Engineer: The surface this nanobody covers is mostly one helical face, with a nearby short helix and loops, on a C3H1-type domain-containing protein from Phytophthora parasitica.

Target sequence: MIPQNIRNQIPVIDGTQVCVRFQSVKGCSFAKCKQRHEIHRLPDEVVAWLTGLHGGLKSEHPQRE

Starting nanobody: QVQLVESGGGSVQAGGSLRLSCAASGYTSSIILMAWFRQAPGKGDERVAVIIPSIGFTNYADSVKGRFTISQDNAKNTVYLQMNSLKPEDTALYYCASFDRDHIRKQEFNWGQGTQVTVSS

Predicted starting complex, target first:
Amino acid sequence: MIPQNIRNQIPVIDGTQVCVRFQSVKGCSFAKCKQRHEIHRLPDEVVAWLTGLHGGLKSEHPQRE
Amino acid sequence: QVQLVESGGGSVQAGGSLRLSCAASGYTSSIILMAWFRQAPGKGDERVAVIIPSIGFTNYADSVKGRFTISQDNAKNTVYLQMNSLKPEDTALYYCASFDRDHIRKQEFNWGQGTQVTVSS
Repeated sequence: MIPQNIRNQIPVIDGTQVCVRFQSVKGCSFAKCKQRHEIHRLPDEVVAWLTGLHGGLKSEHPQRE
Repeated sequence: QVQLVESGGGSVQAGGSLRLSCAASGYTSSIILMAWFRQAPGKGDERVAVIIPSIGFTNYADSVKGRFTISQDNAKNTVYLQMNSLKPEDTALYYCASFDRDHIRKQEFNWGQGTQVTVSS
């Protein structure tokens, strides 16, 4: 479950939040996920949270080298 | 470009307290996240506590919840770990880490060298 102070930072595109787990190397395993499954740039704090606690960004992510 | 120096380690009896400090220098304005890790003999690294000050986020390992508190001073160059009700299993090398904006692309942390904490029964 994503903490509220992280959730508040996640982009919303056309009324739908991007899936932050989809941005990570682990991906999203939630079969009925209603969030956008597309690569999106994230605020620095969300990237830090993802990297520190959830495995980090996908190798193809544009914020990754 | 960020250097981290830990201090405050030492020996203490079970039930006691210690306060660890992690002083950051260099391009400290780029730091987003700071964390404490520990490594006990014969065990892997354990993430103990995490802070992202700009959004008020903290997180603790289950093994230390209610006993340890991570905090940052107002100058934002030093992070602390207040360790209360210490147990022999808290014995470890404690080290701090930082994640900064310059390292987002590489997904890399800056690491300190660590400070030893020994808790006697």

Analyst: All structures and binding effects here are computed, and none is an experimental finding. Numbering runs sequentially along each chain, without an antibody scheme. The target's main helix presents acidic Asp44 and Glu45, then a largely nonpolar stretch from Val47 to Leu53. Mutations are always in the binder.

Engineer: I'm tempted to drop glycine in place of Arg105 from the panel. This CDR3 arginine rests against target Glu65 and shares a backbone hydrogen bond with it. Would I miss a better binder?

Analyst: Yes, keep it; it's predicted to bind better and becomes the best design so far. The backbone bond survives, as it needs no side chain. Glycine may ease the loop's shape, but the contacts don't explain the gain.

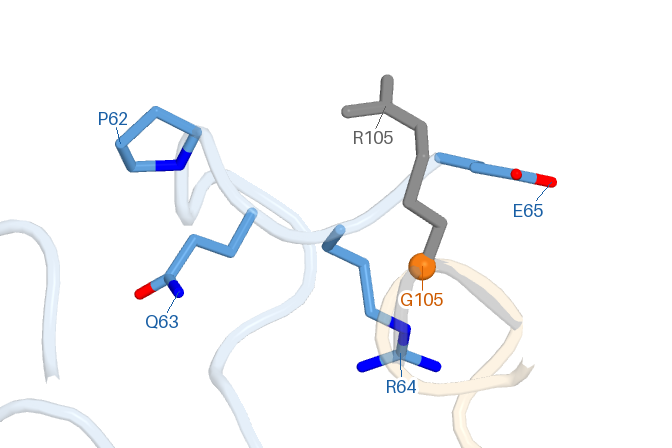
Glycine in place of Arg105 near target Arg64 and Glu65, with the old side chain gray, the new residue orange and the target blue. The close-ups each come from a single predicted structure, whose polar contacts are dashed; the text goes by what most predictions agree on, which may be fewer bonds.

Engineer: What are isoleucine in place of Leu33 and leucine in place of Ile55 likely to do? Leu33 touches target Ala48; Ile55 meets target Ile6 and Glu45, and its backbone bonds to Asn5.

Analyst: Likely diminish binding sharply relative to the best design so far. No reliable bound structure emerges. Both mutations only move a branch point, so shape may matter at one or both sites.

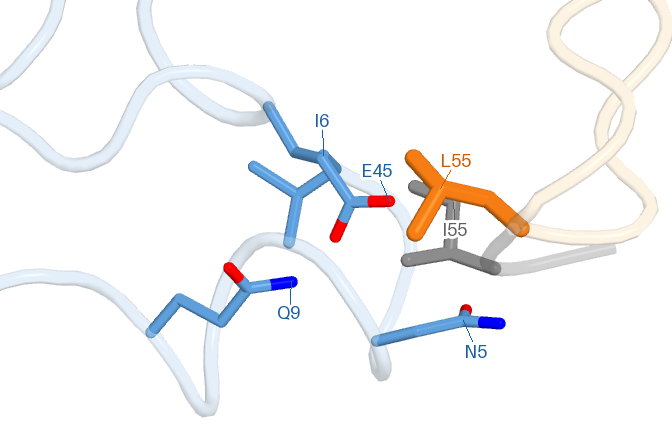
Leucine in place of Ile55, with target Asn5, Ile6 and Glu45.

Engineer: What's the verdict on lysine in place of Ser54 with glutamine in place of Ile104? The serine hydrogen-bonds to target Glu45, and the isoleucine lies against target Asp44 and Val47.

Analyst: Unfavourable, with far weaker predicted binding and an uncertain placement. Polar glutamine may cover Val47 poorly, but I can't separate its effect from the lysine's.

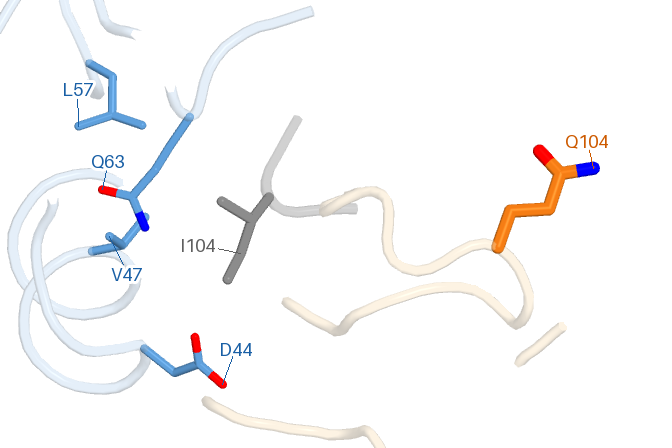
Glutamine in place of Ile104, overlaid on the earlier design's pose, near target Asp44 and Val47.

Engineer: Sanity check on valine in place of Phe57, aspartate in place of Gly105 and arginine in place of Lys106. Phe57 covers target Pro3, Trp49 and Leu53; Gly105 bonds to target Glu65, which Lys106 only grazes. Gain, loss, or wash?

Analyst: A large predicted loss, with no dependable complex. Valine may leave the nonpolar patch underfilled, and aspartate could repel Glu65; neither is tested alone.

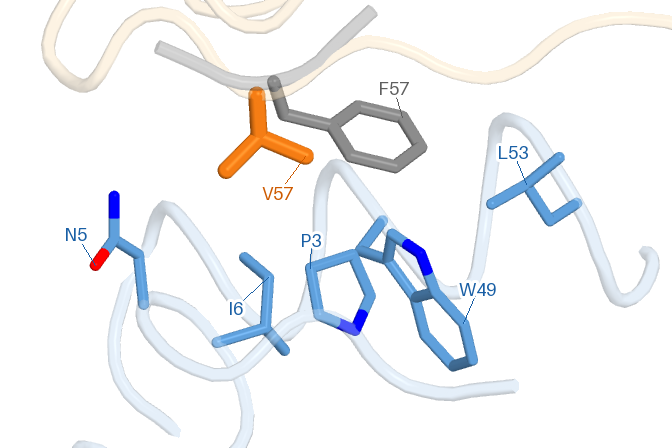
Valine in place of Phe57, with target Pro3, Trp49 and Leu53.

Engineer: Does methionine in place of Gly105, the backbone partner of target Glu65, make the nanobody bind better?

Analyst: No, it's predicted to bind far worse, and its position on the target is unresolved. A nonpolar side chain may be poorly suited to these polar surroundings.

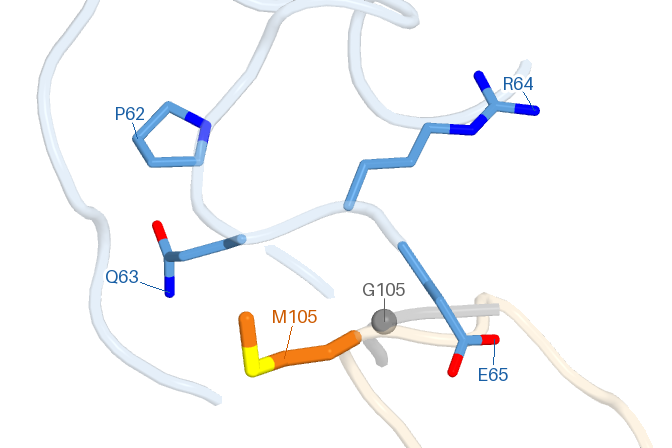
Methionine in place of Gly105, near target Gln63, Arg64 and Glu65.

Engineer: Would I miss a better binder by dropping threonine in place of Ser54, aspartate in place of Phe57 and leucine in place of Ile104? The originals contact the target at Glu45, the Trp49 patch, and Asp44 and Val47, respectively.

Analyst: No, drop that mutant; predicted binding declines steeply, with no trustworthy arrangement. Putting a charge against the nonpolar patch is my main suspect, though the other mutations could contribute.

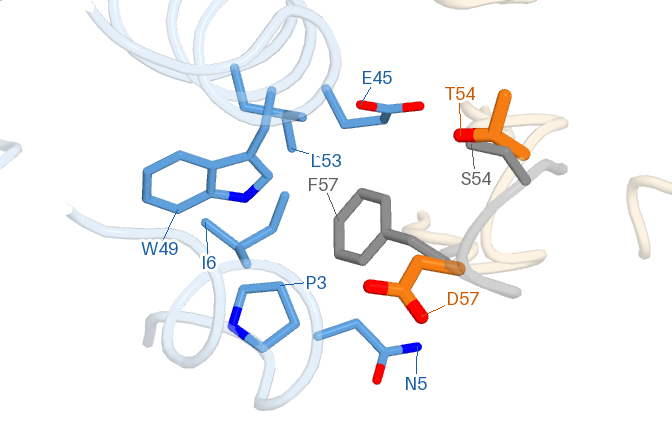
Aspartate in place of Phe57 and threonine in place of Ser54, overlaid on the earlier pose, near target Glu45, Trp49 and Leu53.

Engineer: What's leucine in place of Gly105 likely to do, given that backbone bond to target Glu65?

Analyst: Likely diminish binding greatly; the complex is again poorly defined. Together with methionine, it suggests this position dislikes greasy side chains.

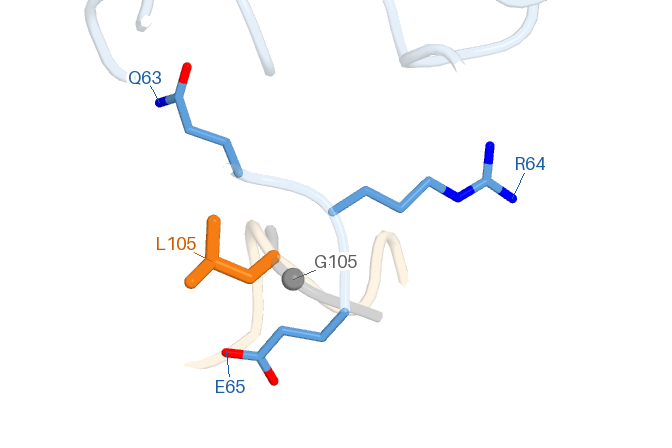
Leucine in place of Gly105, with target Gln63, Arg64 and Glu65.

Engineer: What's the verdict on valine in place of Leu33, which touches target Ala48, with tryptophan in place of Phe57, over target Pro3, Trp49 and Leu53?

Analyst: Strongly unfavourable in the prediction, with no settled binding mode. Valine may fall short of Ala48, or the larger ring may crowd its patch. Staying hydrophobic evidently isn't enough.

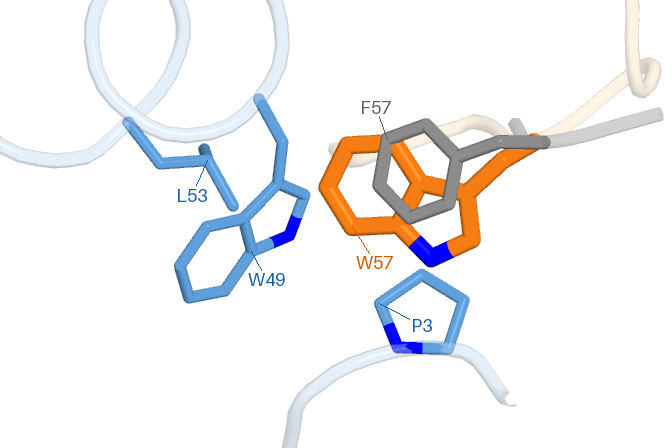
Tryptophan in place of Phe57, with target Pro3, Trp49 and Leu53.

Engineer: Gain, loss, or wash for arginine in place of Ile52, leucine in place of Ser54 and leucine in place of Arg101? On the target, Ile52 touches Glu45 and Trp49, Ser54 bonds to Glu45, and Arg101 now forms salt bridges with Asp44 and Glu45.

Analyst: A heavy predicted loss, without a credible docking. The acids lose two polar partners while a charge arrives beside Trp49, and either could hurt.

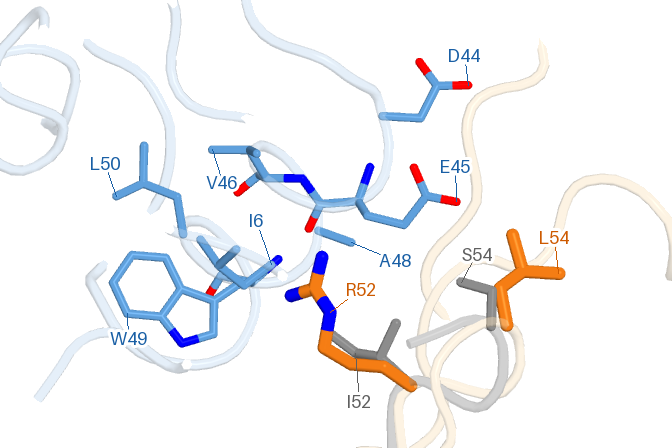
Arginine in place of Ile52 and leucine in place of Ser54, overlaid on the earlier pose, near target Glu45 and Trp49.

Engineer: Does leucine in place of Ser54 with asparagine in place of Arg101 bind better? Those are the same two partners of the target's acids.

Analyst: No, it's predicted to bind worse. Leu54 leans on Glu45 without a hydrogen bond, and Asn101 hardly reaches Asp44. Losing that bond and the salt bridges probably accounts for the decline.

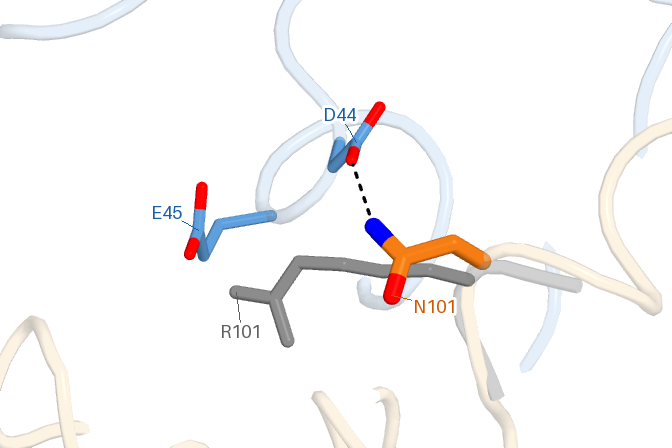
Asparagine in place of Arg101, with target Asp44 and Glu45.

Engineer: I'm tempted to drop tyrosine in place of Leu33, lysine in place of Arg101 and histidine in place of Phe109. The originals meet target Ala48, the two acids and Thr51, respectively. Would I miss anything?

Analyst: No; expected binding falls a long way, and the placement is unreliable. Lysine keeps the charge, so crowding by tyrosine or poorer cover from histidine might be responsible, but none is isolated here.

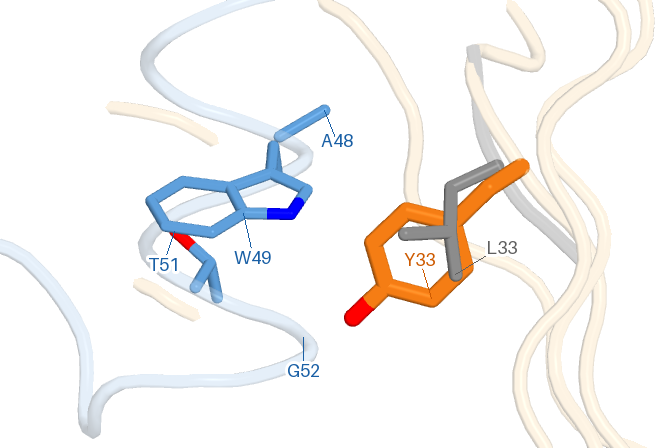
Tyrosine in place of Leu33, with target Ala48, Trp49, Thr51 and Gly52.

Engineer: What's glycine in place of Gln107 likely to do? The glutamine hydrogen-bonds to target Thr51 and the backbone of Leu57, and nestles against both and Arg64.

Analyst: Likely diminish binding severely. Glycine only brushes Thr51 and Arg64, both hydrogen bonds vanish, and binder Ile55 loses contact with Glu45. The glutamine seems to anchor CDR3 between the target's helix and the following loop.

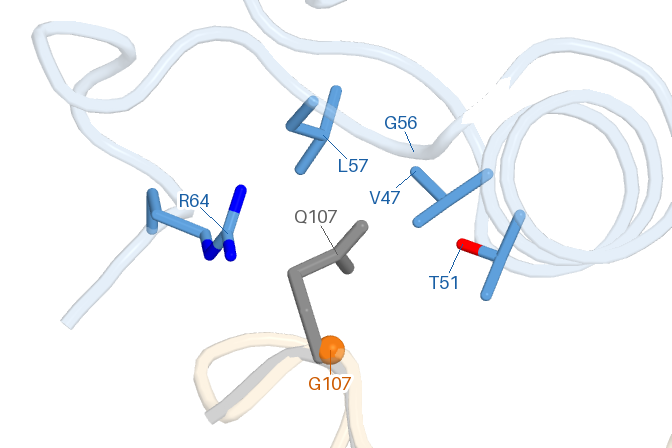
Glycine in place of Gln107, with target Thr51, Leu57 and Arg64.

Engineer: What's the verdict on tyrosine in place of Leu33 alone, opposite target Ala48?

Analyst: Unfavourable, with much weaker modelled binding and no convincing complex. So this mutation could suffice to explain the earlier triple mutant. The ring is probably too bulky so close to the helix.

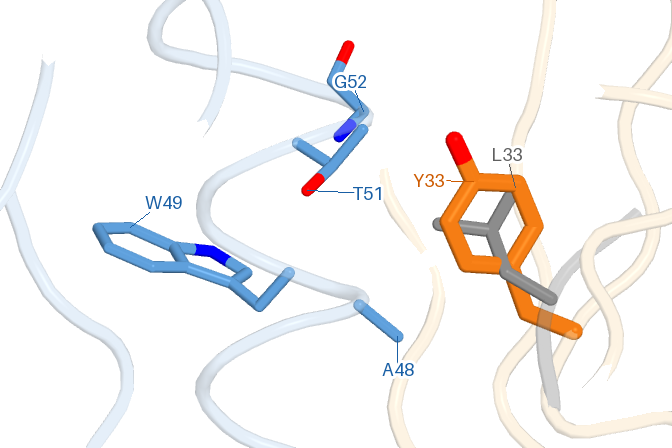
Tyrosine in place of Leu33, near target Ala48 and Gly52.

Engineer: Sanity check on leucine in place of Ile32, which touches target Asp44, Glu45 and Ala48, with arginine in place of Ser54, hydrogen-bonded to Glu45. Gain, loss, or wash?

Analyst: A predicted gain, making this the best design so far. Arg54 forms a salt bridge with Glu45, while Leu32 keeps Asp44 and Ala48. Binder Leu32 and Ile55 both lack contact with Glu45, so the acid trades greasy neighbours for a charged partner. That plausibly helps, though the mutations share the credit.

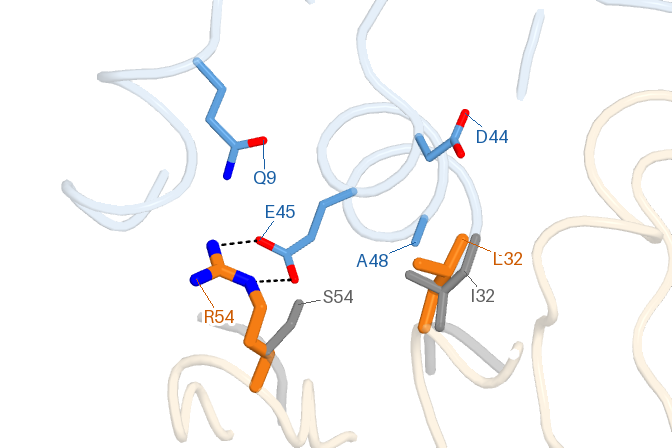
Leucine in place of Ile32 and arginine in place of Ser54, with target Asp44, Glu45 and Ala48.

Engineer: Do leucine in place of Val50, leucine in place of His103 and arginine in place of Gly105 improve binding? Val50 touches target Leu53, His103 has no lasting target contact, and Gly105 bonds to target Glu65.

Analyst: Yes, predicted binding goes up, and all three carry forward. Leu50 reaches Gly52 as well as Leu53, while binder Arg47 loses its Leu53 contact. Leu103 makes no persistent contact, and Arg105 keeps the backbone bond and again lies against Glu65. Fuller cover of the helix may help. Since glycine beat arginine earlier, I can't credit the reversion.

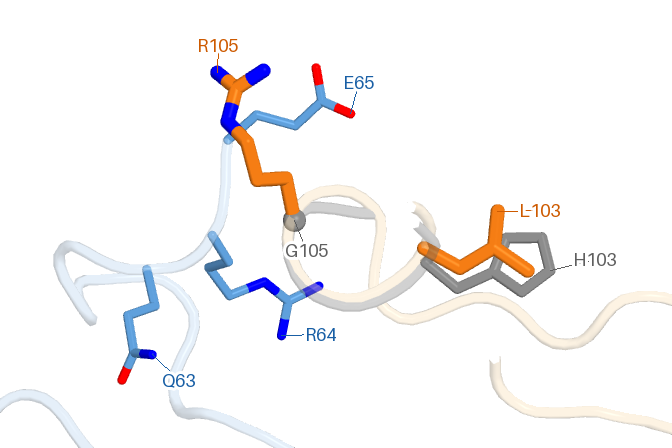
Arginine in place of Gly105 and leucine in place of His103, near target Gln63, Arg64 and Glu65.

Engineer: Would I miss a better binder by dropping isoleucine in place of Leu32 with valine in place of Leu50? The leucines cover target Asp44 and Ala48, and Gly52 and Leu53, respectively.

Analyst: No, drop it; predicted binding declines. Ile32 regains Glu45 and binder Arg47 regains Leu53, but Val50 misses Gly52. At least one leucine appears useful, perhaps through a closer fit to the helix.

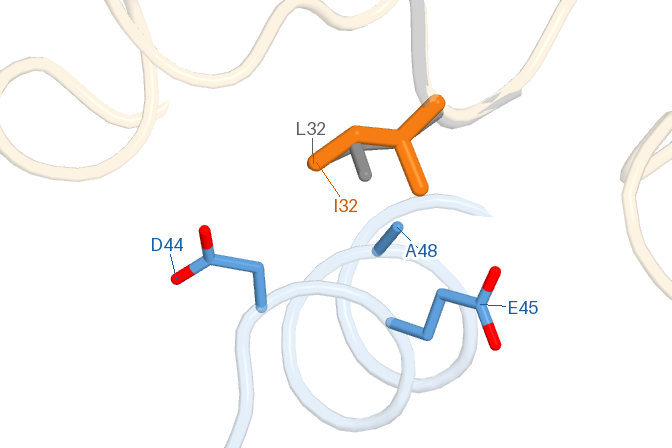
Isoleucine in place of Leu32, with target Asp44, Glu45 and Ala48.

Engineer: What are tyrosine in place of Leu32, phenylalanine in place of Leu50 and glycine in place of Arg101 likely to do? The leucines have those same contacts, and Arg101 pairs with target Asp44.

Analyst: Likely diminish binding markedly. The rings keep the leucines' contacts and Tyr32 adds Glu45, but Gly101 loses hold of the target, and binder Gln107 loses contact with Gly56. The missing salt bridge is a plausible cause, though the rings may also fit poorly.

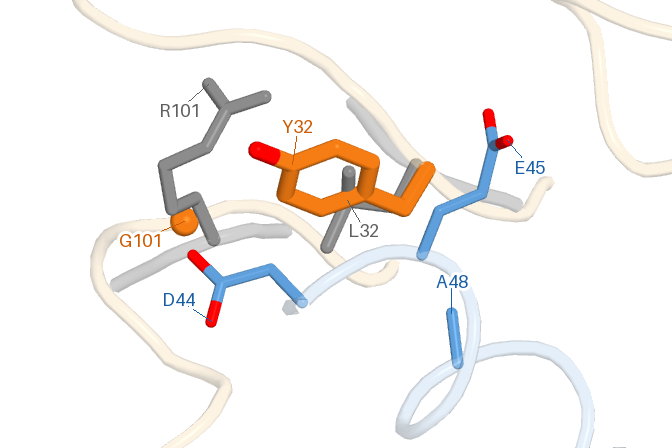
Tyrosine in place of Leu32 and glycine in place of Arg101, with target Asp44, Glu45 and Ala48.

Engineer: Which design comes out best overall?

Analyst: The one with Leu32, Leu50, Arg54 and Leu103, and the original Arg105 restored. It's predicted to bind far better than the start, with a confidently modelled interface.

Final nanobody: QVQLVESGGGSVQAGGSLRLSCAASGYTSSILLMAWFRQAPGKGDERVALIIPRIGFTNYADSVKGRFTISQDNAKNTVYLQMNSLKPEDTALYYCASFDRDLIRKQEFNWGQGTQVTVSS

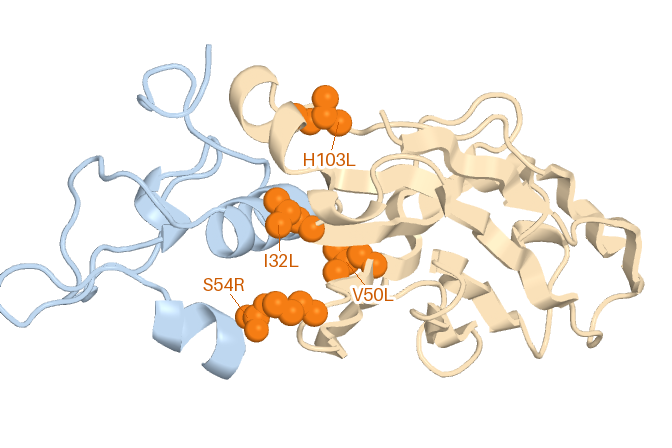
The whole final complex, with the target pale blue, the binder pale orange and side chains that differ from the start as orange spheres.

Engineer: So what does this target want from a binder?

Analyst: The predictions favour arginines at binder positions 54 and 101, facing target Glu45 and Asp44, and Gln107 bonding to target Thr51 and Leu57. Between them, they favour fitted nonpolar cover: binder Leu32 and Leu33 over Ala48, Leu50 over Gly52 and Leu53, and Ile52 and Phe57 against Trp49. Binder Ile55, Phe99, Ile104 and Phe109 extend that cover. Position 105 bonds through its backbone and accommodates glycine or arginine.

The clearest things to avoid are tyrosine at 33, methionine or leucine at 105, and glycine at 107. Replacing Phe57 or Arg101 also always lowers predicted binding, though that evidence comes only from combined mutations.